# Reading an Antibody's Grip on YgiN, One Replacement at a Time

The binder, an antibody Fv made of a VH and a VL domain, covers a mixed surface. A helix offers acidic residues, a lysine and a few greasy side chains. Next to it lie an acidic loop and the start of a strand carrying another lysine. The target is the quinol monooxygenase YgiN from Granulicella. Everything said here about structure and binding comes from computer prediction, and none of it has been measured.

Target sequence: MAFFGGGEKVQVVAEIHARTGCKEAVRAMLTALVVPSRKENGCKQYHLHEDTKNPGSFDTCEEWASEALLEEHLGRAKQTLEQAEPLLDGDLKLVVLKLLV

Starting design: VH: EVQLQESGPSLVKPSQTLSLTCSVTGDPNTAFKVSWIRKFPGNKLEYMGYIIGYGNTDYHPSLKSRISITRDTSKNQYYLQLNSVTTEDTATYYCASGHDRVWGAGTTVTVSS VL: DIVLTQSPATLSVTPGDSVSLSCRASQSIDDLLHWYQQKSHESPRLLIKYASELMSGIPSRFSGSGSGTDFTLSINSVETEDFGMYFCQQKLLPLYTFGGGTKLEIK

Predicted starting complex, target first:
Amino acid sequence: MAFFGGGEKVQVVAEIHARTGCKEAVRAMLTALVVPSRKENGCKQYHLHEDTKNPGSFDTCEEWASEALLEEHLGRAKQTLEQAEPLLDGDLKLVVLKLLV
Amino acid sequence: EVQLQESGPSLVKPSQTLSLTCSVTGDPNTAFKVSWIRKFPGNKLEYMGYIIGYGNTDYHPSLKSRISITRDTSKNQYYLQLNSVTTEDTATYYCASGHDRVWGAGTTVTVSS
Amino acid sequence: DIVLTQSPATLSVTPGDSVSLSCRASQSIDDLLHWYQQKSHESPRLLIKYASELMSGIPSRFSGSGSGTDFTLSINSVETEDFGMYFCQQKLLPLYTFGGGTKLEIK
């Protein structure tokens, strides 16, 4: 009768901040992820943005068909995330959201 | 601000499994990658391993056969399990996030008969 | 494995002295080295990221330099609150490694 969240769409905002001097490399790596991510099962939206007042600070706005499919995406991205880690200022911040309206 | 706190037993017998919990509060979304690190008597630090995302882990090669790092997203908790402990596993255990910028207070575990 | 060798193991000084702590990597790690301070009964605190970038809230008497294999943490005019352990950590390989530490103690 009741089930929880397994088929519900989720929205994601990720915050990514490049180290000083690394913004071009980070921008290139993140840009290269966009098309492959859009082709993944369950990806409904994947947009990359750069903060206009703080170059080198990036956001993604993403929509996934379920949290499980988001988890699969993050598993596939592990190697890329590890490669990016020395170029980032801090860890990425990932917020998983539920659309209300 | 993200905050981390370790909890678990302070005494474990040799050959048993050490189980520790890292509880994340404040801003749990900034704890995307969580590491476990221990400090031995004599002030030597060892990076034990990490978990990233929803279950992707990597472990120190010397621990690979007996370590497990897991998480429970709904509780904002991360778990360290170390099997078959010996007295050489006596240490203060820490969890950390934000490229090891933020550390828990640590929990001291003694392995002794 | 990347081995980090810290020297000296112990450094005994009087407050007001200026000191340098050494960390040497077994292979080049570019600038991917962090420095931590740990006082008694506290968790480690990140002082310097990426060899030379001072963390917010850390006093300006701390500075870091070096790249490749040779790194230095400098404390200009040591204060009593600075005594404790200092560790370097490499950030090139994801299973990070730490140096053996330098104890900064009062003479």

Residues are numbered sequentially along each chain. In the starting model, VH lies over the target's helix from Glu67 to Glu85 and reaches Lys93 to Val95 on the strand, while VL sits near Arg19, Pro86 and Asp89. Each step alters the incumbent, the best design so far, and a variant takes over only if it ranks better.

## CDR-H1 and CDR-H2: the helix and the strand

Step 1: What happens when VH Lys33→Arg in CDR-H1 is paired with VH Asn56→Tyr in CDR-H2?

Prediction: The pair underperforms the incumbent in silico by a wide margin. Lys33 had a salt bridge to target Glu85, and Asn56 lay against target Lys78. The model gives no trustworthy placement for either new side chain. Arginine keeps the positive charge, so charge alone doesn't explain the drop, and the two effects can't be separated.

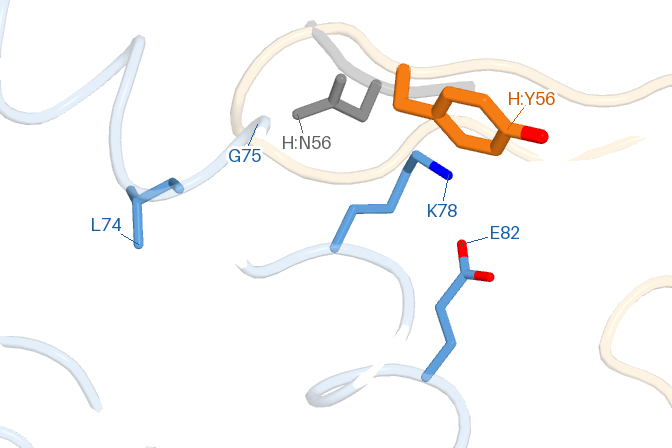
VH Asn56→Tyr near target Leu74, Gly75, Lys78 and Glu82, with the old side chain in gray, the new one in orange and the target's residues in blue. The close-ups each come from a single predicted structure, whose polar contacts are dashed; the discussion ignores those that don't recur across predictions.

Step 2: Can VH Asn29→Phe, in CDR-H1, make more of the strand?

Prediction: No, it falls far behind the incumbent in silico. Asn29 rested against target Lys93 and Val95, and the model can't settle where phenylalanine goes. A large, greasy ring is probably a poor match for the charged lysine.

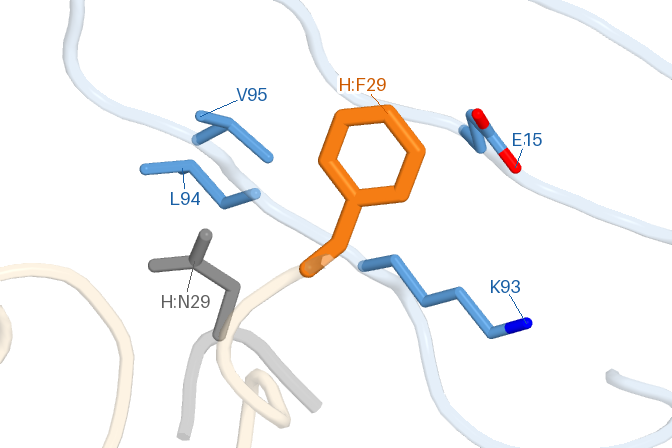
VH Asn29→Phe near target Glu15, Lys93, Leu94 and Val95.

Step 3: Does VH Thr57→Lys add anything at the end of CDR-H2?

Prediction: It performs about as well as the incumbent in silico, so the incumbent stays. Threonine only grazed target Lys78, and so does the new lysine. Two positive charges have little to offer each other, which may be why nothing is gained. Elsewhere, Phe32 loses its contact with target Leu74 and Ile52 its contact with Lys78, while Asp58 no longer crowds Glu82, a like charge.

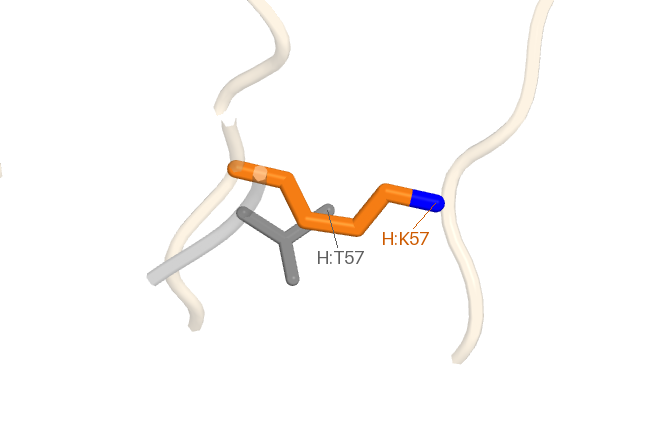
VH Thr57→Lys, with no target residue close enough to be drawn.

Step 4: Is VH Ile52→Leu, in CDR-H2, a neutral swap?

Prediction: Not here, as the variant underperforms in silico. Ile52 packed against target Lys78, and leucine's position is uncertain. The two side chains match in size and greasiness, so the contacts leave the loss unexplained.

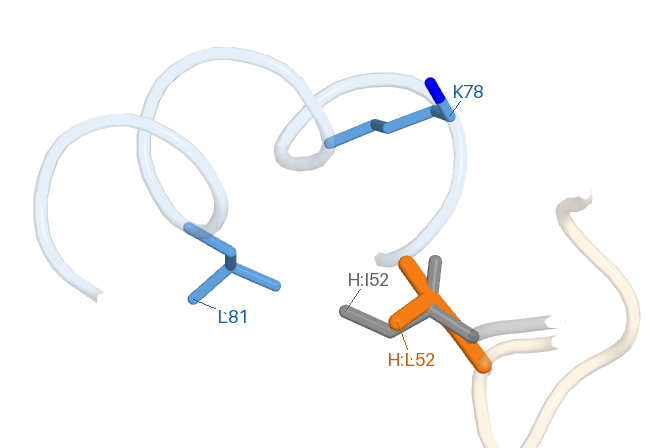
VH Ile52→Leu near target Lys78 and Leu81.

Step 5: What if the CDR-H1 side chain is removed altogether, with VH Asn29→Gly?

Prediction: This replacement underperforms heavily in silico. Glycine has no side chain to take over asparagine's contacts with target Lys93 and Val95, which probably contributes, though the variant's own pose is unreliable.

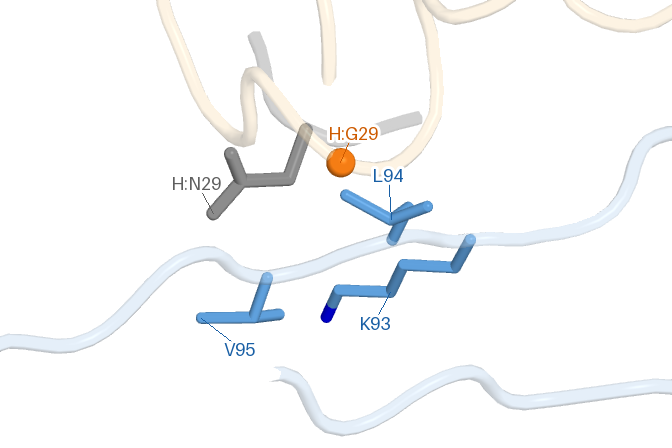
VH Asn29→Gly, laid onto the incumbent's pose, near target Lys93, Leu94 and Val95.

Step 6: Would a negative charge help in CDR-H2, through VH Asn56→Glu?

Prediction: The incumbent outperforms it in silico. Asn56 sits against target Lys78, which might seem to invite an acid, but the model places no glutamate there with confidence. Acidic target residues are also close by, and their repulsion may cancel any attraction.

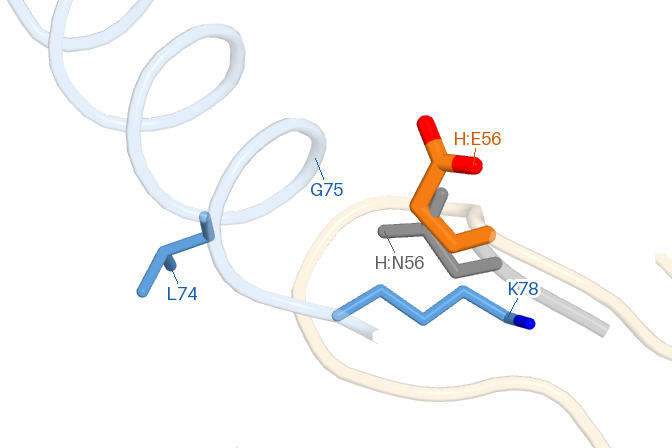
VH Asn56→Glu near target Leu74, Gly75 and Lys78.

## Both domains: from CDR-L2 to the acidic helix

Step 7: How do VH Asn29→Met and VL Tyr50→Lys, in CDR-L2, fare together?

Prediction: They underperform by a large margin in silico. Asn29 touched target Lys93 and Val95. VL Tyr50 packed on target Arg19, and its side chain hydrogen-bonded to the backbone of Leu88. Neither new residue is placed reliably. Lysine beside Arg19 sets like charges together, a likely handicap, but the share of each replacement is unknown.

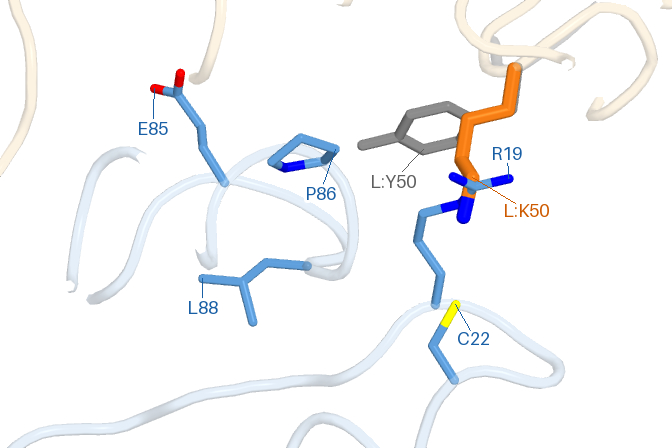
VL Tyr50→Lys, laid onto the incumbent's pose, near target Arg19, Cys22, Glu85, Pro86 and Leu88.

Step 8: Does VH Asn29→Leu, greasy but not aromatic, suit CDR-H1?

Prediction: It trails the incumbent badly in silico. Asparagine's contacts with target Lys93 and Val95 have no dependable successor in the model. Leucine could in principle suit the valine, but it gives up polarity beside the lysine, and that may matter more.

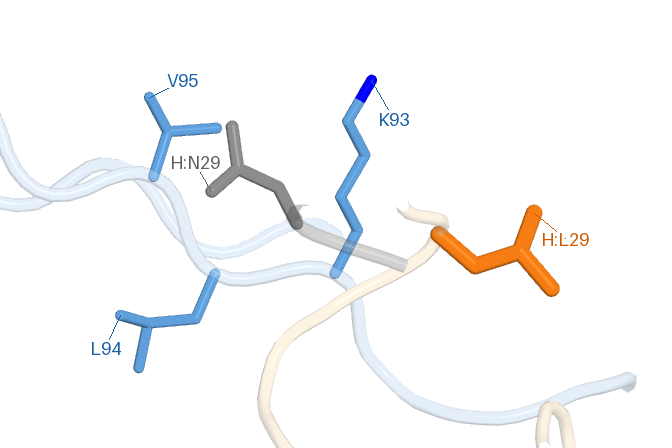
VH Asn29→Leu, laid onto the incumbent's pose, near target Lys93, Leu94 and Val95.

Step 9: What do VH Phe32→Trp in CDR-H1 and VH Tyr50→His in CDR-H2 do as a pair?

Prediction: The pair underperforms in silico. Phe32 filled a greasy patch made by target Leu74, Leu81, Leu92 and Leu94, and Tyr50 hydrogen-bonded to Glu82. Both new side chains are uncertain in the model. Tryptophan's extra bulk may not fit where phenylalanine did, but histidine could equally be at fault.

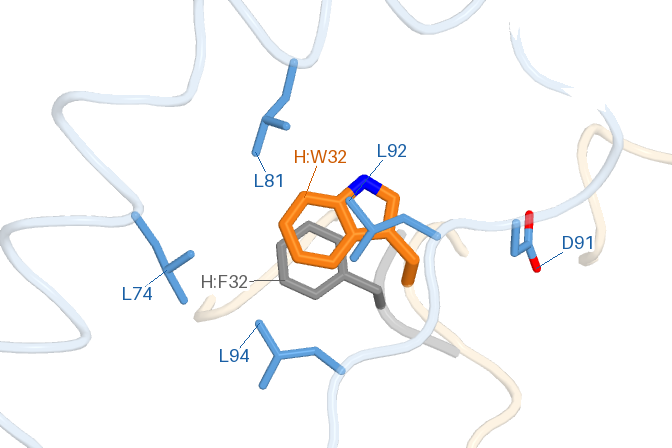
VH Phe32→Trp near target Leu74, Leu81, Asp91, Leu92 and Leu94.

Step 10: Can VH Tyr54→Arg, in CDR-H2, exploit the acidic helix?

Prediction: Far from it, as the variant ranks well below the incumbent in silico. Tyr54 hydrogen-bonded to target Glu67 and packed over Glu67, Glu71 and Leu74. Arginine has the right charge for the glutamates, yet the model finds it no firm place. The likely loss is the tyrosine's aromatic surface, which charge doesn't replace.

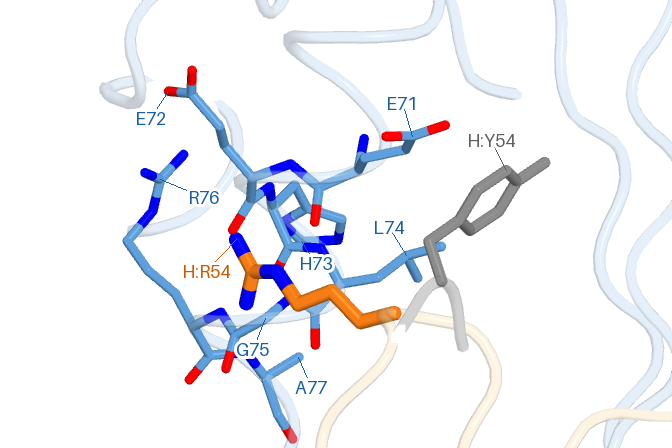
VH Tyr54→Arg, laid onto the incumbent's pose, near target Glu71, Glu72, His73, Leu74, Gly75, Arg76 and Ala77.

Step 11: What do VH Ala31→Ile in CDR-H1 and VL Leu93→Pro in CDR-L3 bring together?

Prediction: The pair outperforms in silico and becomes the incumbent. Neither original residue had a lasting target contact. Now Ile31 lightly meets target Leu94, and Pro93 lightly meets Glu82 and Glu85. Larger changes appear elsewhere: VH Asp58 forms a salt bridge with Lys78, framework Arg71 forms one with Glu71, and Gly98 makes a backbone hydrogen bond to Asp91. Lys33 stops packing on Glu85, and Tyr54 loses its contacts with Glu67. The added charge pairing may explain the gain, but neither replacement can claim it alone.

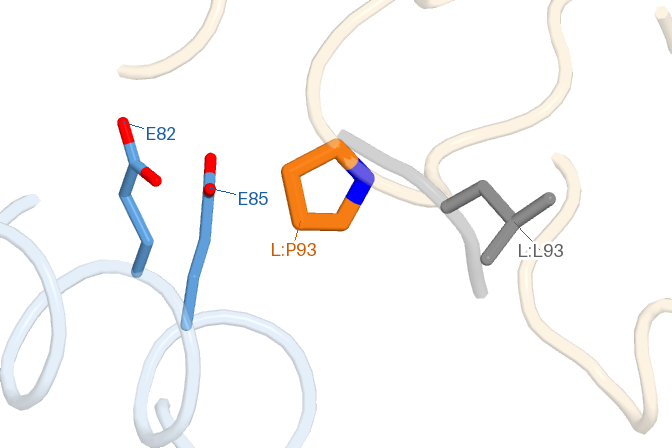
VL Leu93→Pro near target Glu82 and Glu85.

Step 12: With tyrosine and glutamate already tried, how does VH Asn56→Arg do in CDR-H2?

Prediction: It underperforms severely in silico. Asn56 still lay against target Lys78, and arginine has no reliable pose. Like charges could explain this case, but glutamate fell short too, so charge isn't the whole story. Asparagine's small size may be part of what suits the site.

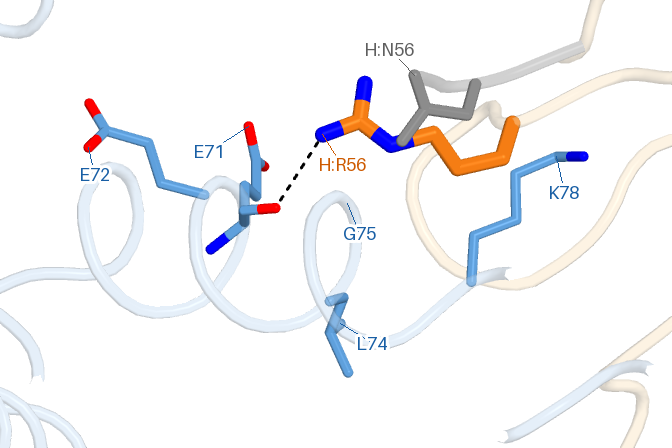
VH Asn56→Arg near target Glu71, Glu72, Leu74, Gly75 and Lys78.

## CDR-H3 and its neighbours

Step 13: What becomes of CDR-H3 if a side chain is taken away, with VH His99→Gly?

Prediction: The variant outperforms in silico and takes over as the incumbent. Histidine hydrogen-bonded to target Glu85 and Asp91 and packed on both. Glycine keeps only a backbone hydrogen bond to Asp91. Meanwhile, Tyr54 regains its hydrogen bond and packing with Glu67 and adds a backbone hydrogen bond to Glu71, while Arg71 loses its salt bridge there. Removing histidine's bulk may let the neighbouring loops settle better.

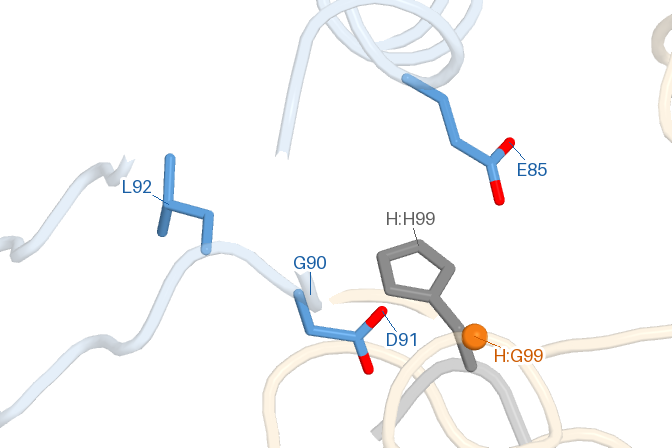
VH His99→Gly near target Glu85, Gly90, Asp91 and Leu92.

Step 14: Does VH Asn56→Tyr look different now, joined by VH Gly98→Lys in CDR-H3?

Prediction: The pair underperforms by a large margin in silico. This time the contacts are readable. Asn56 had hydrogen-bonded to target Glu71 through both backbone and side chain. Tyr56 bonds to the backbone of Glu71 and packs on Glu71, Leu74 and Gly75. Lys98 keeps the backbone bond to Asp91, and Arg71 regains its salt bridge with Glu71. However, Tyr54 loses its hydrogen bond to Glu67, and both it and Gly55 lose backbone bonds to Glu71. The bulkier tyrosine may disturb this network, but lysine's part is unresolved.

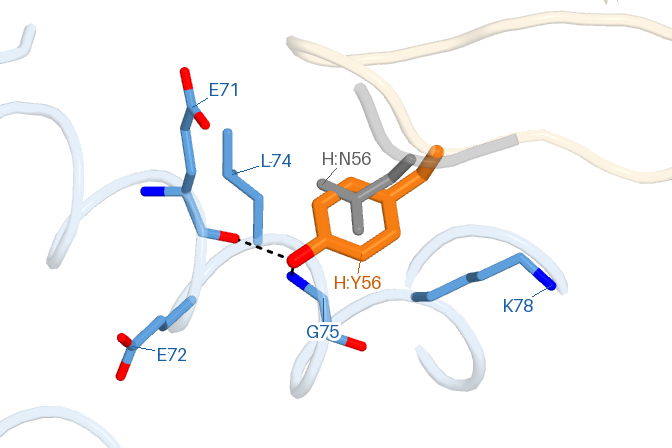
VH Asn56→Tyr near target Glu71, Glu72, Leu74, Gly75 and Lys78.

Step 15: Does VH Asp100→Leu matter, deeper in CDR-H3?

Prediction: It does, outperforming in silico and becoming the incumbent. Neither aspartate nor leucine has a lasting target contact, so the effect must be indirect. VH Tyr50 now packs on target Lys78, Thr57 makes a backbone hydrogen bond to it, and VL Lys91 forms a salt bridge with Glu85, while VL Tyr96 stops packing on Glu85. Losing a negative charge may favor an acidic target, though the contacts don't prove it.

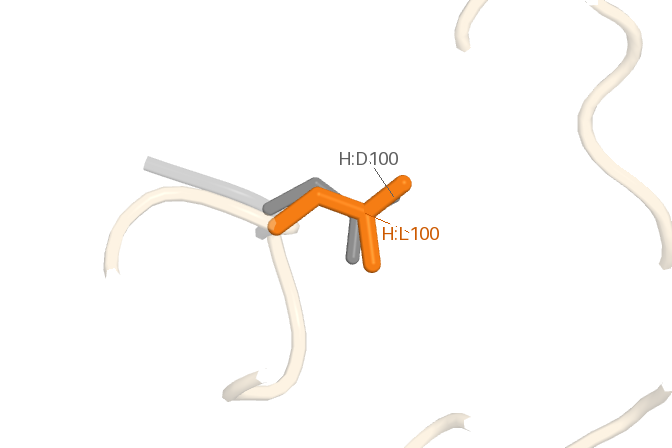
VH Asp100→Leu, with no target residue close enough to be drawn.

## Charge at the edges, and CDR-H2 again

Step 16: What do VH Thr30→Glu in CDR-H1 and VH Asp58→Ser in CDR-H2 do together?

Prediction: They outperform in silico, giving a new incumbent. Thr30 merely packed on target Lys93, whereas Glu30 forms a salt bridge with it. Asp58 sat near Glu82, a like charge, and Ser58 now only brushes Lys78 and Glu82. Asn29 also gains packing on Val95. Better charge matching at both places is a plausible reason, but the gain belongs to the pair.

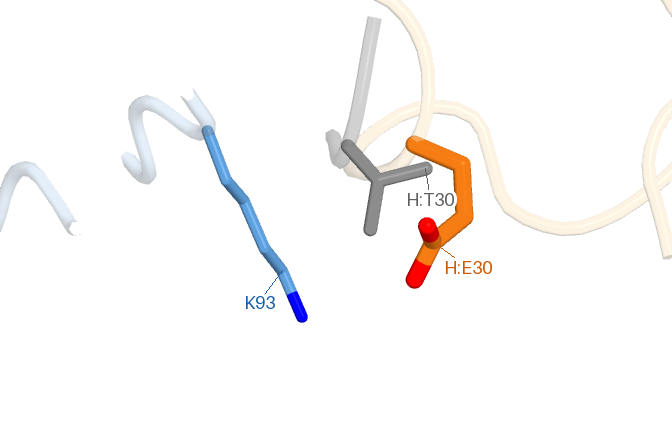
VH Thr30→Glu near target Lys93.

Step 17: On this background, how does VH Asn56→Tyr do by itself?

Prediction: It underperforms by far in silico. Asn56 hydrogen-bonded to target Glu71 through its backbone and side chain and packed on Gly75. Tyr56 keeps a side-chain bond to the backbone of Glu71 and packs on Glu71, Leu74 and Gly75. Gly98 also gains a backbone bond to Asp91. In exchange, Tyr54 and Gly55 lose their backbone bonds to Glu71, and Tyr50 no longer packs on Lys78. The added bulk probably costs more than its own packing returns.

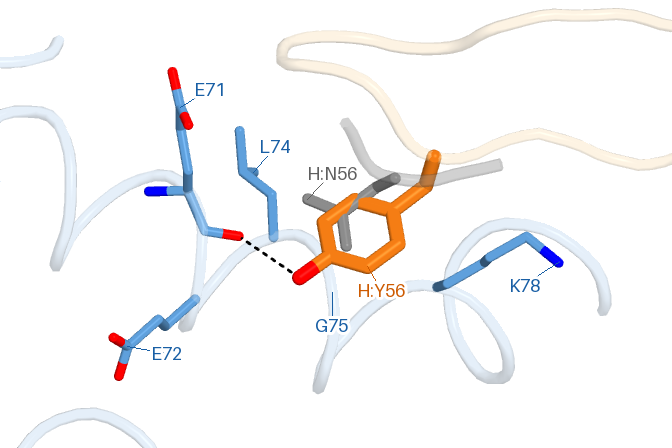
VH Asn56→Tyr near target Glu71, Glu72, Leu74, Gly75 and Lys78.

The design from step 16 is therefore the overall best, ranking far above the start in silico.

Final design: VH: EVQLQESGPSLVKPSQTLSLTCSVTGDPNEIFKVSWIRKFPGNKLEYMGYIIGYGNTSYHPSLKSRISITRDTSKNQYYLQLNSVTTEDTATYYCASGGLRVWGAGTTVTVSS VL: DIVLTQSPATLSVTPGDSVSLSCRASQSIDDLLHWYQQKSHESPRLLIKYASELMSGIPSRFSGSGSGTDFTLSINSVETEDFGMYFCQQKLPPLYTFGGGTKLEIK

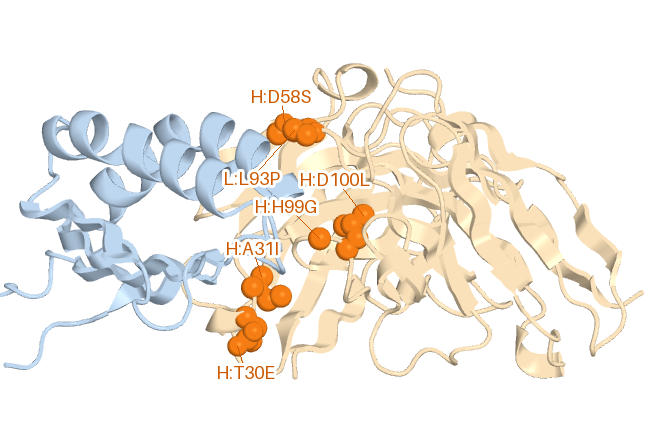
The whole final complex, with the target in pale blue, the binder in pale orange and the side chains that differ from the start as orange spheres.

## What this target wants from a binder

The predictions favor a small, polar residue at VH 56. Asparagine bonds to target Glu71, while tyrosine, glutamate and arginine all fall short, so neither bulk nor charge of either sign is a promising substitute. Asparagine is also favored at VH 29, beside Lys93 and Val95: phenylalanine, leucine and glycine each fail alone, and methionine fails in a pair.

At VH 54, tyrosine's aromatic surface and hydrogen bonding outdo arginine's charge against Glu67 and Glu71. Isoleucine is preferred to leucine at VH 52, for reasons the contacts don't show. Phe32 and Tyr50 also look worth keeping, though they were changed only together.

Charge should complement the target. An acid at VH 30 can pair with Lys93, and an acid at VH 58 risks repelling Glu82, although these two changes were never separated. Lys33 in VH and Lys91 in VL both pair with Glu85, and VL Lys49 pairs with Asp89. Near Arg19, VL Asp31 and Tyr50 fit the modelled surface, while a lysine at VL 50 looks risky.

In CDR-H3, the predictions favor glycine at VH 99 and leucine at VH 100. Both improve the ranking without adding side-chain contacts of their own, a reminder to judge a replacement by the whole interface.